# Substitutions in a minibinder against the molybdopterin synthase sulfur carrier subunit

The target is the molybdopterin synthase sulfur carrier subunit from Actinomycetes.

Target sequence: MADGTTTTTGTRTVLVRYFAAAAEAAGVEEEHLAATATLGELRDELVARYGAAMARVVANGSFLVDGVVRRDPATPIGAQVDVLPPFAGG

Starting binder, the initial reference: SRRERLRREQERPLAALRGFKRRARREGDEEAAELLEELERLFRDVPELDERYVRMMQYHVDEIREAMREGRAIRRSALRDAIRAIRQLIR

Here is the predicted structure of the unmutated complex.
């Protein structure tokens, strides 16, 4: 069998949407990123990508994974993640 | 239908927002009451209701409820941020 003629999906993406201060930190309101295995890895990638402003947002903000609030960094990443700034700090 | 289900799921967070508004008025915080009224209007009057709008509003309702349970006042800046997030979602 020739290599490369039959391709299974090898790379998964996640749609990440940023709201309010998170959008300001990212400079975009949404993008597709290579999916990480977990929410904690995605959080760390976002901080690495966007720096201190994003770090402040995600320190006390919220993530909705496929529309459901998740806080556990071990949470598997689904198709979509929404990043919301802290309710109290806004 | 999907639309009917989402309208039903919308009822609980809308009722909660109305309750928060009544509480803010009882406590004399008319600015918070007006912001809660605006948040309620944005949610109720969204042009195309979908699961993300319902879940986003439920998220904000849950955050408000948690702050109240902890004895903290609803911060007006937090209500303004919620309104901004919902407006961004429906654009």
């Amino acid at each position: 069998m020739a290599d490369g003629t039959t391709t299974t999906t090898g790379t998964r993406t996640v749609l990440v949407r940023y709201f309010a201060a998170a959008a300001e930190a990212a400079g975009v309101e949404e993008e597709h990123l290579a999916a990480t295995a977990t929410l904690g890895e995605l959080r760390d990638e976002l901080v690495a990508r966007y720096g201190a402003a994003m770090a402040r947002v995600v320190a006390n903000g919220s993530f909705l994974v496929d529309g459901v609030v998740r806080r556990d960094p071990a949470t598997p990443i689904g198709a979509q993640v929404d990043v919301l700034p802290p309710f109290a700090g806004g | 239908s999907r639309r009917e289900r989402l309208r039903r799921e919308q009822e609980r967070p809308l009722a909660a927002l109305r309750g928060f508004k009544r509480r803010a008025r009882r406590e004399g915080d008319e600015e918070a009451a007006e912001l809660l009224e605006e948040l309620e209007r944005l949610f109720r009057d969204v042009p195309e209701l979908d699961e993300r709008y319902v879940r986003m509003m439920q998220y904000h309702v849950d955050e408000i409820r948690e702050a109240m349970r902890e004895g903290r006042a609803i911060r007006r800046s937090a209500l303004r941020d919620a309104i901004r997030a919902i407006r961004q979602l429906i654009r």

All structures and binding effects here are model predictions, and experiments might show something different.

Round 1. R52->K + H60->W changes helix 3 of the binder, where R52 forms a salt bridge with target D82 near the like-charged target R17, and H60 rests on target F87. Under this pair, predicted binding is essentially unaffected, and the reference stays. K52 only grazes target G67, while W60 keeps the contact with target F87. The salt bridge may therefore matter little, unless the larger ring offsets its loss.

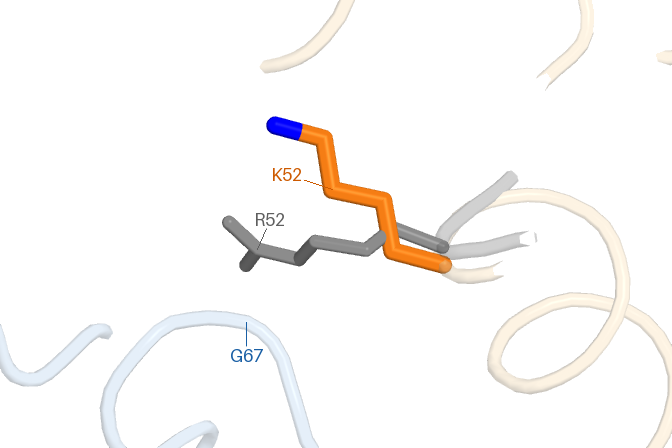
R52->K near target G67, with the old binder laid onto the new pose, the old side chain in gray, the new one in orange and target residues in blue. Only one of the repeated predictions is pictured each time, with dashes for its possible hydrogen bonds; the discussion ignores those that don't recur across predictions.

Round 2. R75->P + D81->E replaces a loop arginine that brushes target G89 and a helix 4 aspartate with no steady target contact. With these substitutions on the binder, predicted binding is down against the reference, and they are set aside. The variant cannot be placed reliably on the target, so contacts do not explain why the pair fares poorly in this background.

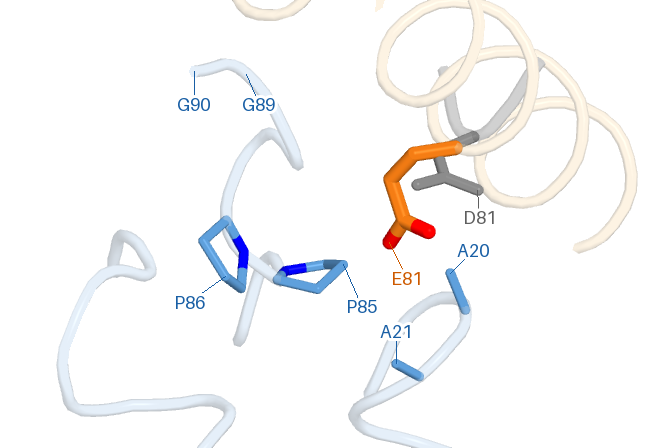
D81->E with target A20, A21, P85, P86, G89 and G90.

Round 3. R75->W + Q88->F changes the same loop arginine along with Q88 in helix 4, which hydrogen bonds to the backbone of target Y18 and A20 and lies against target F19 and E29. Following these substitutions, the binder is predicted to bind more weakly, and the reference stands. No dependable pose emerges. Phenylalanine cannot make the amide's hydrogen bonds, a plausible cost, though the tryptophan may contribute.

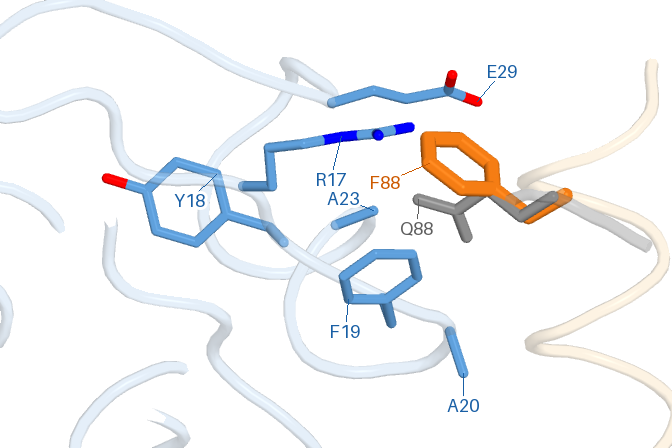
Q88->F with target Y18, F19, A20 and E29, the variant laid onto the earlier design's pose.

Round 4. I64->E + R75->I alters a helix 3 isoleucine that sits against target F87, together with the arginine near target G89. Predicted binding, given this pair, drops, so neither is kept. The binder's placement is uncertain, but a carboxylate is probably a poor substitute for a hydrocarbon beside a phenyl ring.

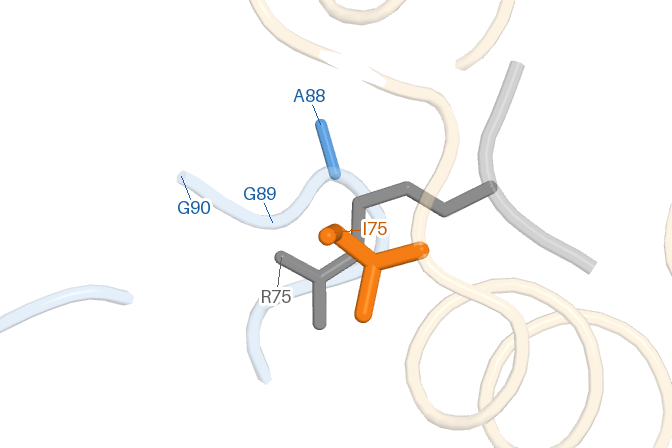
R75->I with target A88, G89 and G90.

Round 5. L89->M + R91->Y changes the binder's C-terminal end, where L89 contacts target F19 and R91 forms a salt bridge with target E29. Under these substitutions, modelled binding is worse, and the reference is unchanged. There is no trustworthy pose to inspect. Tyrosine cannot preserve the charge pair, and methionine may fit the ring differently; either could be responsible.

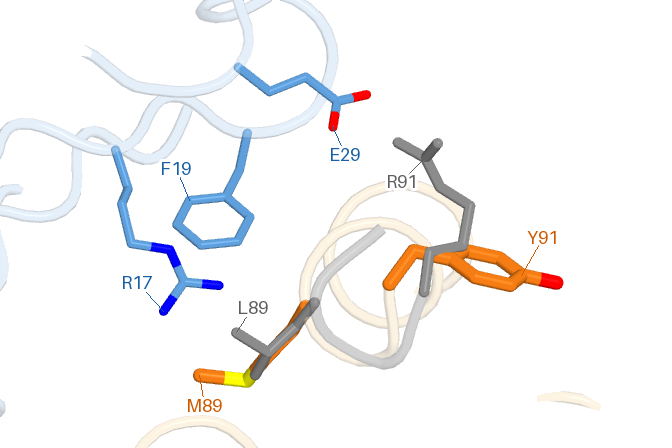
L89->M + R91->Y with target R17, F19 and E29.

Round 6. H60->F + A78->G replaces residues in helices 3 and 4 that both lean on target F87. With this pair on the binder, predicted binding is up, and the variant becomes the reference. F60 and G78 only skim target F87, while binder L79 now presses against it. The ring may settle into a better hydrophobic seat, though neither substitution can be credited alone.

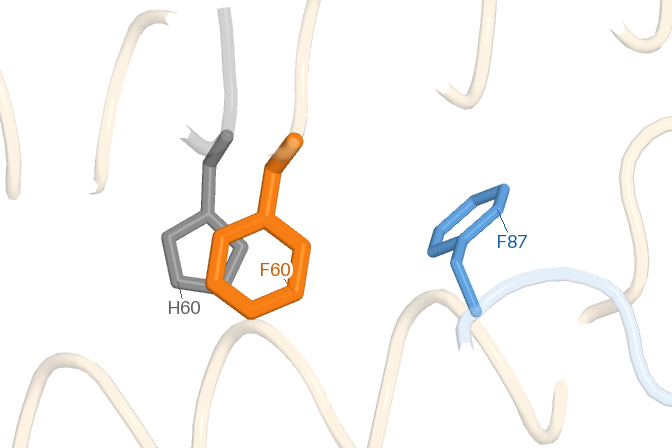
H60->F with target F87.

Round 7. M56->Y + Y59->G + L79->V + L89->F spans helices 3 and 4. M56 and L89 touch target F19, and L79 touches target F87. Y59 lies against target S62, V69 and L84 and hydrogen bonds to target S62 and the backbone of target P85. Following these substitutions, the binder is expected to bind more weakly, and the round 6 reference stays. The pose is unresolved. Losing the tyrosine and crowding target F19 with larger rings are both plausible causes.

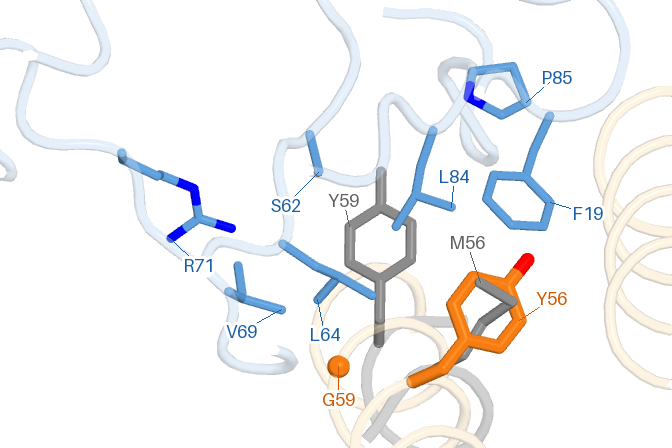
Y59->G + M56->Y with target F19, S62, V69, L84 and P85.

Round 8. R75->E + A85->K changes the loop arginine, now grazing target G90, and a helix 4 alanine that sits on target F19. Computed binding, given this pair, drops sharply, and the variant is discarded. No reliable pose is found. A long, charged lysine probably cannot fit where a methyl group meets the ring, although the loop's charge reversal may add to the loss.

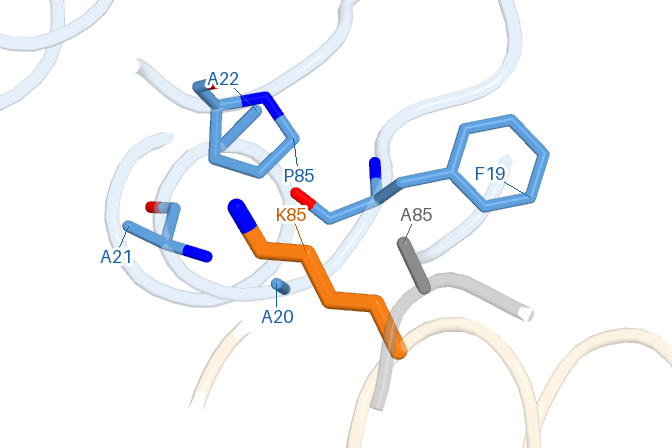
A85->K with target F19, A20, A21, A22 and P85, the variant laid onto the earlier design's pose.

Round 9. G78->I + L89->Y replaces a glycine in faint contact with target F87 and the leucine against target F19. Under these substitutions, predicted binding is worse, so the reference holds. The new contacts cannot be read with confidence. Both side chains grow, which suggests too little room beside one or both target rings.

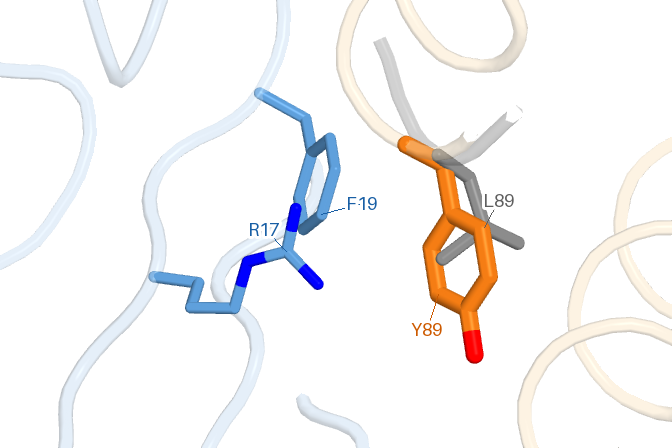
L89->Y with target R17 and F19.

Round 10. I64->V + R72->K changes the isoleucine on target F87 and a loop arginine that brushes target A88. With these on the binder, predicted binding is about flat against the reference, which is retained. V64 meets target A88, and K72 grazes target G90. Binder E63 and L79 leave target F87, and E63 loses a salt bridge with target R71. Meanwhile binder Y59 and D81 reach target F87, and D81 also meets target A20, so gains and losses may cancel.

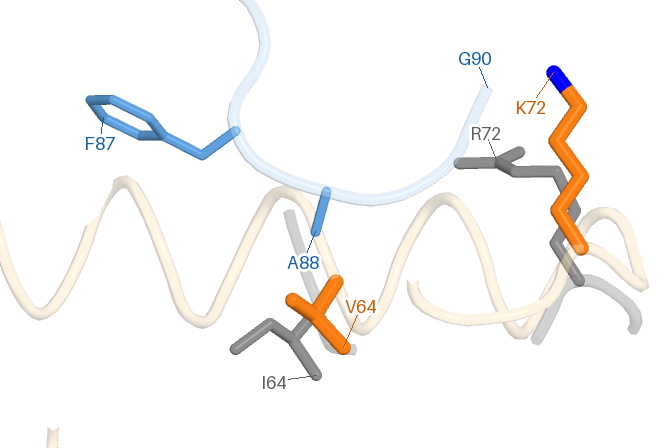
R72->K + I64->V with target F87, A88 and G90.

Round 11. M56->L + G78->V alters the methionine on target F19 and the glycine at the edge of target F87. Following this pair, the binder is modelled as binding more weakly, and neither is carried forward. Its position on the target is uncertain. As in round 9, a branched residue at binder position 78 may crowd the ring, but the leucine's effect cannot be separated out.

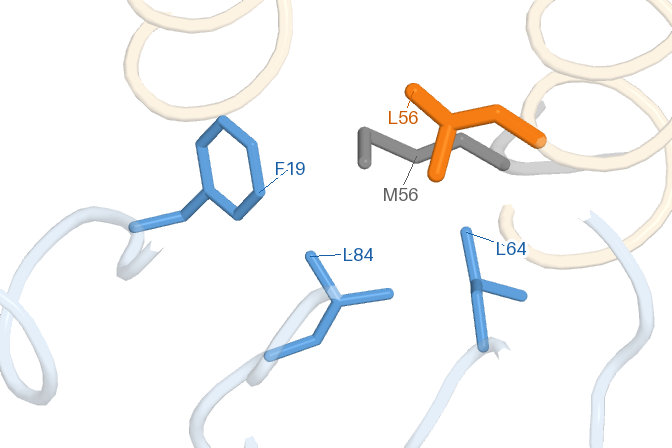
M56->L with target F19, L64 and L84.

Round 12. R52->D + R84->E reverses the charges of R52, close to target R17, and R84, which touches target A20 and pairs with target E24. Predicted binding, given both reversals, stays roughly level, and the reference is kept. D52 forms a salt bridge with target R17, while E84 keeps target A20 but loses the bridge to target E24. Binder D81 also reaches target A20. One charge pair seems to be traded for another.

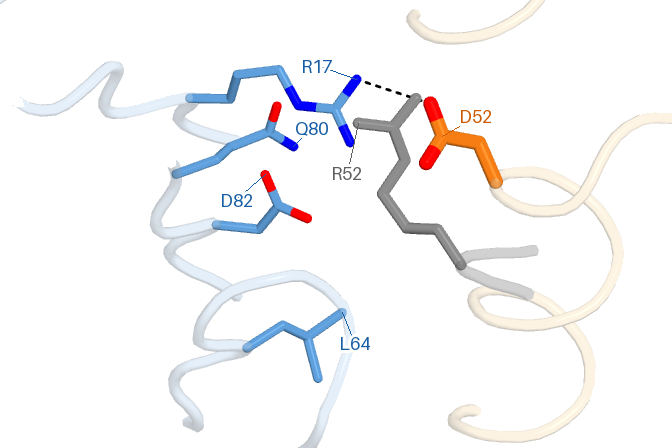
R52->D with target R17, L64, Q80 and D82.

Round 13. D81->E + R84->K preserves both charges in helix 4. D81 lightly touches target A20, P85 and P86, and R84 contacts target A20 and E24. Under this pair, predicted binding is better, making the variant the reference. E81 lies against target A20 and hydrogen bonds to the backbone of target A21. K84 keeps the arginine's contacts, and binder Y59 loses target V69. Glutamate's extra reach may help, though its presence in round 2 suggests that any benefit depends on context.

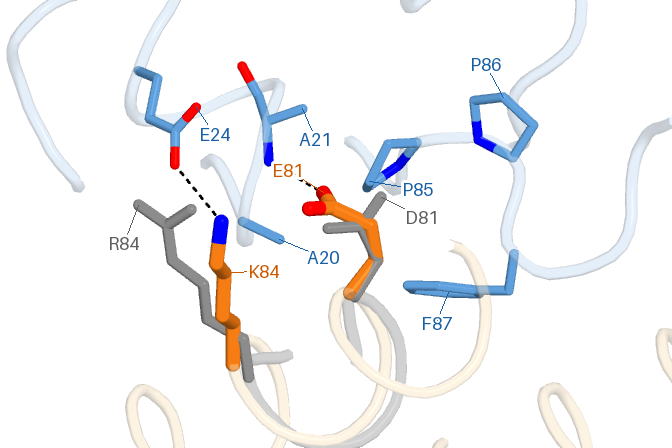
D81->E + R84->K with target A20, A21, E24, P85, P86 and F87.

Round 14. E81->M + A85->K replaces the new glutamate, which engages target A20 and A21, and the alanine on target F19. With these on the binder, predicted binding is far down against the reference, and both are dropped. No pose is dependable. Methionine cannot keep the glutamate's hydrogen bond, and another large loss involving K85 strengthens the inference that this position needs a small side chain.

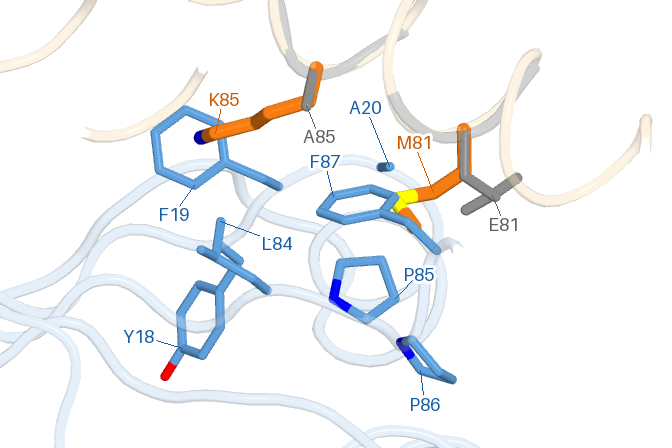
E81->M + A85->K with target Y18, F19, A20 and P85, the variant laid onto the earlier design's pose.

Round 15. A67->V + R75->P changes a helix 3 alanine that skims target A88 and the loop arginine that brushes target G89 and G90. Following these substitutions, the binder is predicted to bind more strongly and becomes the reference. V67 and P75 both press on target F87, probably enclosing it more fully in nonpolar surface. Binder R52, Y59 and E81 gain contact with target R17, V69 and P85, respectively. P75 and E81, unfavorable together in round 2, now coexist, so the surrounding substitutions appear to matter.

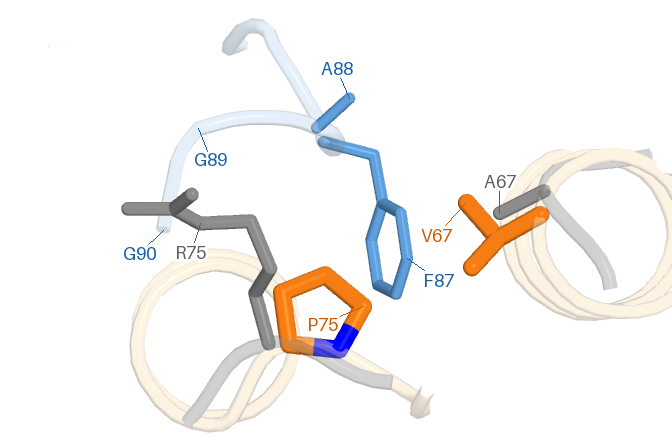
R75->P + A67->V with target F87, A88, G89 and G90.

Round 16. F20->A + M56->I + R65->E + L89->I mixes positions on and off the interface. Binder F20 and R65 have no steady target contact, M56 touches target F19, L64 and L84, and L89 touches target F19. Modelled binding, given this set, rises, and the variant is the new reference. Both isoleucines contact target F19, and I56 keeps target L84 but not L64. Binder Y59 again loses target V69. Isoleucine's shape may suit this patch, but the contacts do not clearly explain the gain.

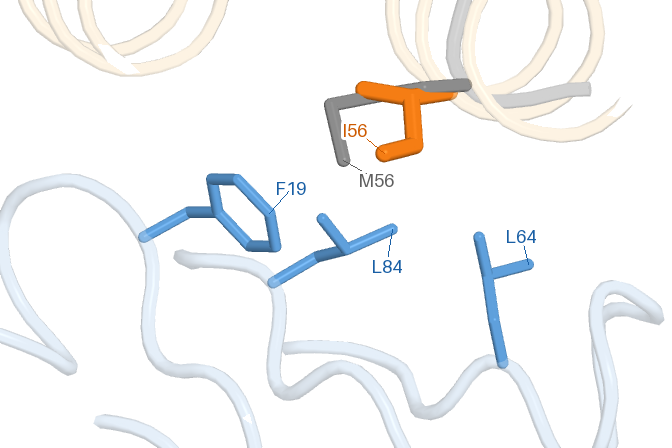
M56->I with target F19, L64 and L84.

Round 17. R22->E + A73->R changes a helix 1 residue and a loop residue, neither in steady contact with the target. Under this pair, predicted binding is practically unaffected, and the reference stays. The new side chains also remain off the interface, which probably explains the result, although binder R52 picks up a contact with target D82.

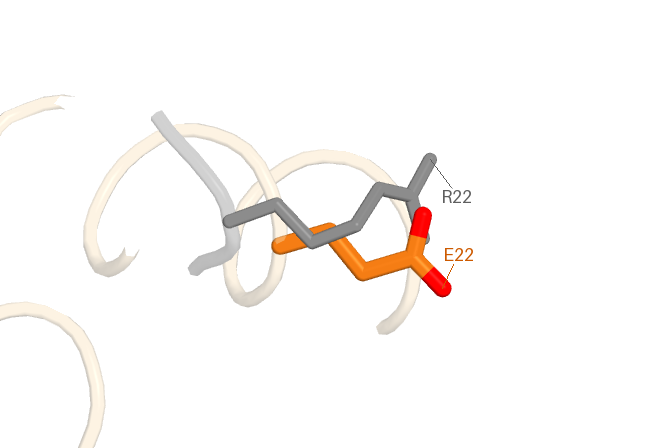
R22->E, with no target residue close enough to be drawn.

Round 18. Q10->R + I86->L replaces residues in helices 1 and 4 that make no lasting target contact. With these on the binder, computed binding is about flat, so they are not adopted. Neither new residue engages the target. Binder Y59 loses its hydrogen bond to the backbone of target P85, and binder E81 is no longer close to the like-charged target E24, shifts that may offset each other.

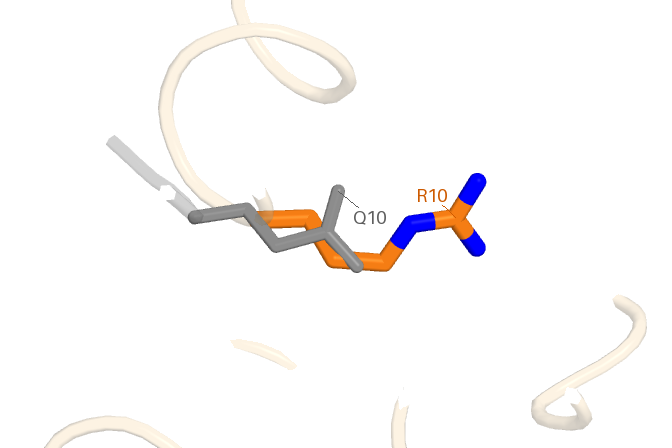
Q10->R, with no target residue near enough to be shown.

Round 19. F60->D + Q88->D replaces the phenylalanine now resting on target P85 and the glutamine that bonds to the backbone of target Y18 and A20 beside target F19 and E29. Following this pair, the binder is predicted to bind far more weakly, and the reference stands. The variant has no reliable placement. D88 is shorter than glutamine, cannot donate a hydrogen bond and may repel target E29, while D60 puts charge at a nonpolar contact; either could be costly.

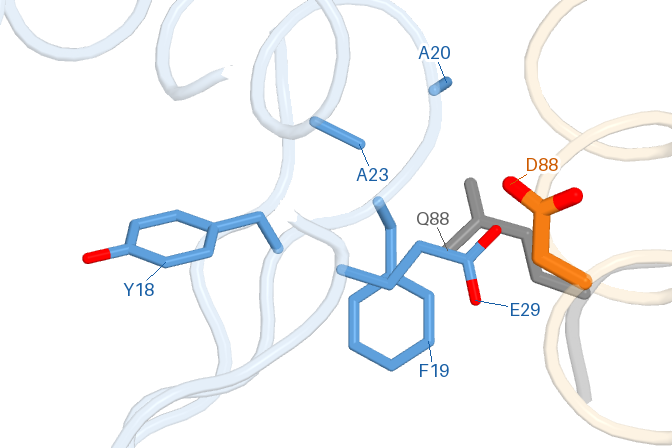
Q88->D with target Y18, F19, A20, A23 and E29.

The best design overall is the round 16 reference, which is predicted to bind far better than the start and has a confidently modelled interface. It carries F20->A + M56->I + H60->F + R65->E + A67->V + R75->P + A78->G + D81->E + R84->K + L89->I.

Final binder: SRRERLRREQERPLAALRGAKRRARREGDEEAAELLEELERLFRDVPELDERYVRIMQYFVDEIEEVMREGRAIPRSGLREAIKAIRQIIR

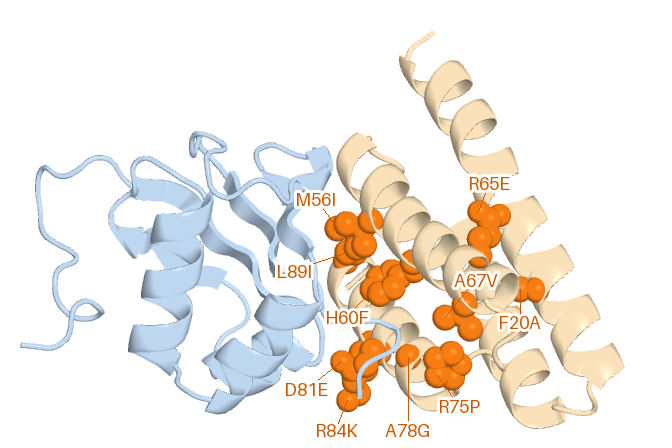
The whole final complex, with the target in pale blue, the binder in pale orange and side chains that differ from the start as orange spheres.

The predictions favor a binder that fits nonpolar side chains closely around target F19 and F87, although every round combines substitutions, so preferences at single positions are inferred. Target F19 is met by isoleucines at binder positions 56 and 89 and a small alanine at 85. Target F87 is surrounded by binder I64, V67, P75, L79 and the side chain of E63, with glycine at 78 apparently leaving room. Between these patches, the binder's aromatic Y59 and F60 cover target S62, L84 and P85.

The favored polar groups are those that reach the target's backbone: binder Q88 to target Y18 and A20, binder E81 to target A21, binder Y59 to target P85, and binder R55 to target G67. Positive residues at binder positions 84 and 91 pair with target E24 and E29, though the charges at binder positions 52 and 84 can be reversed together with little predicted effect.

The predictions argue most strongly against lysine at binder position 85 and the pair of aspartates at 60 and 88. They also disfavor designs with branched residues at 78, aromatic rings at 88 or 89, glutamate at 64, or the loss of Y59 or R91. A substitution that appears in a weaker design can still be worth retesting once its neighbors have changed.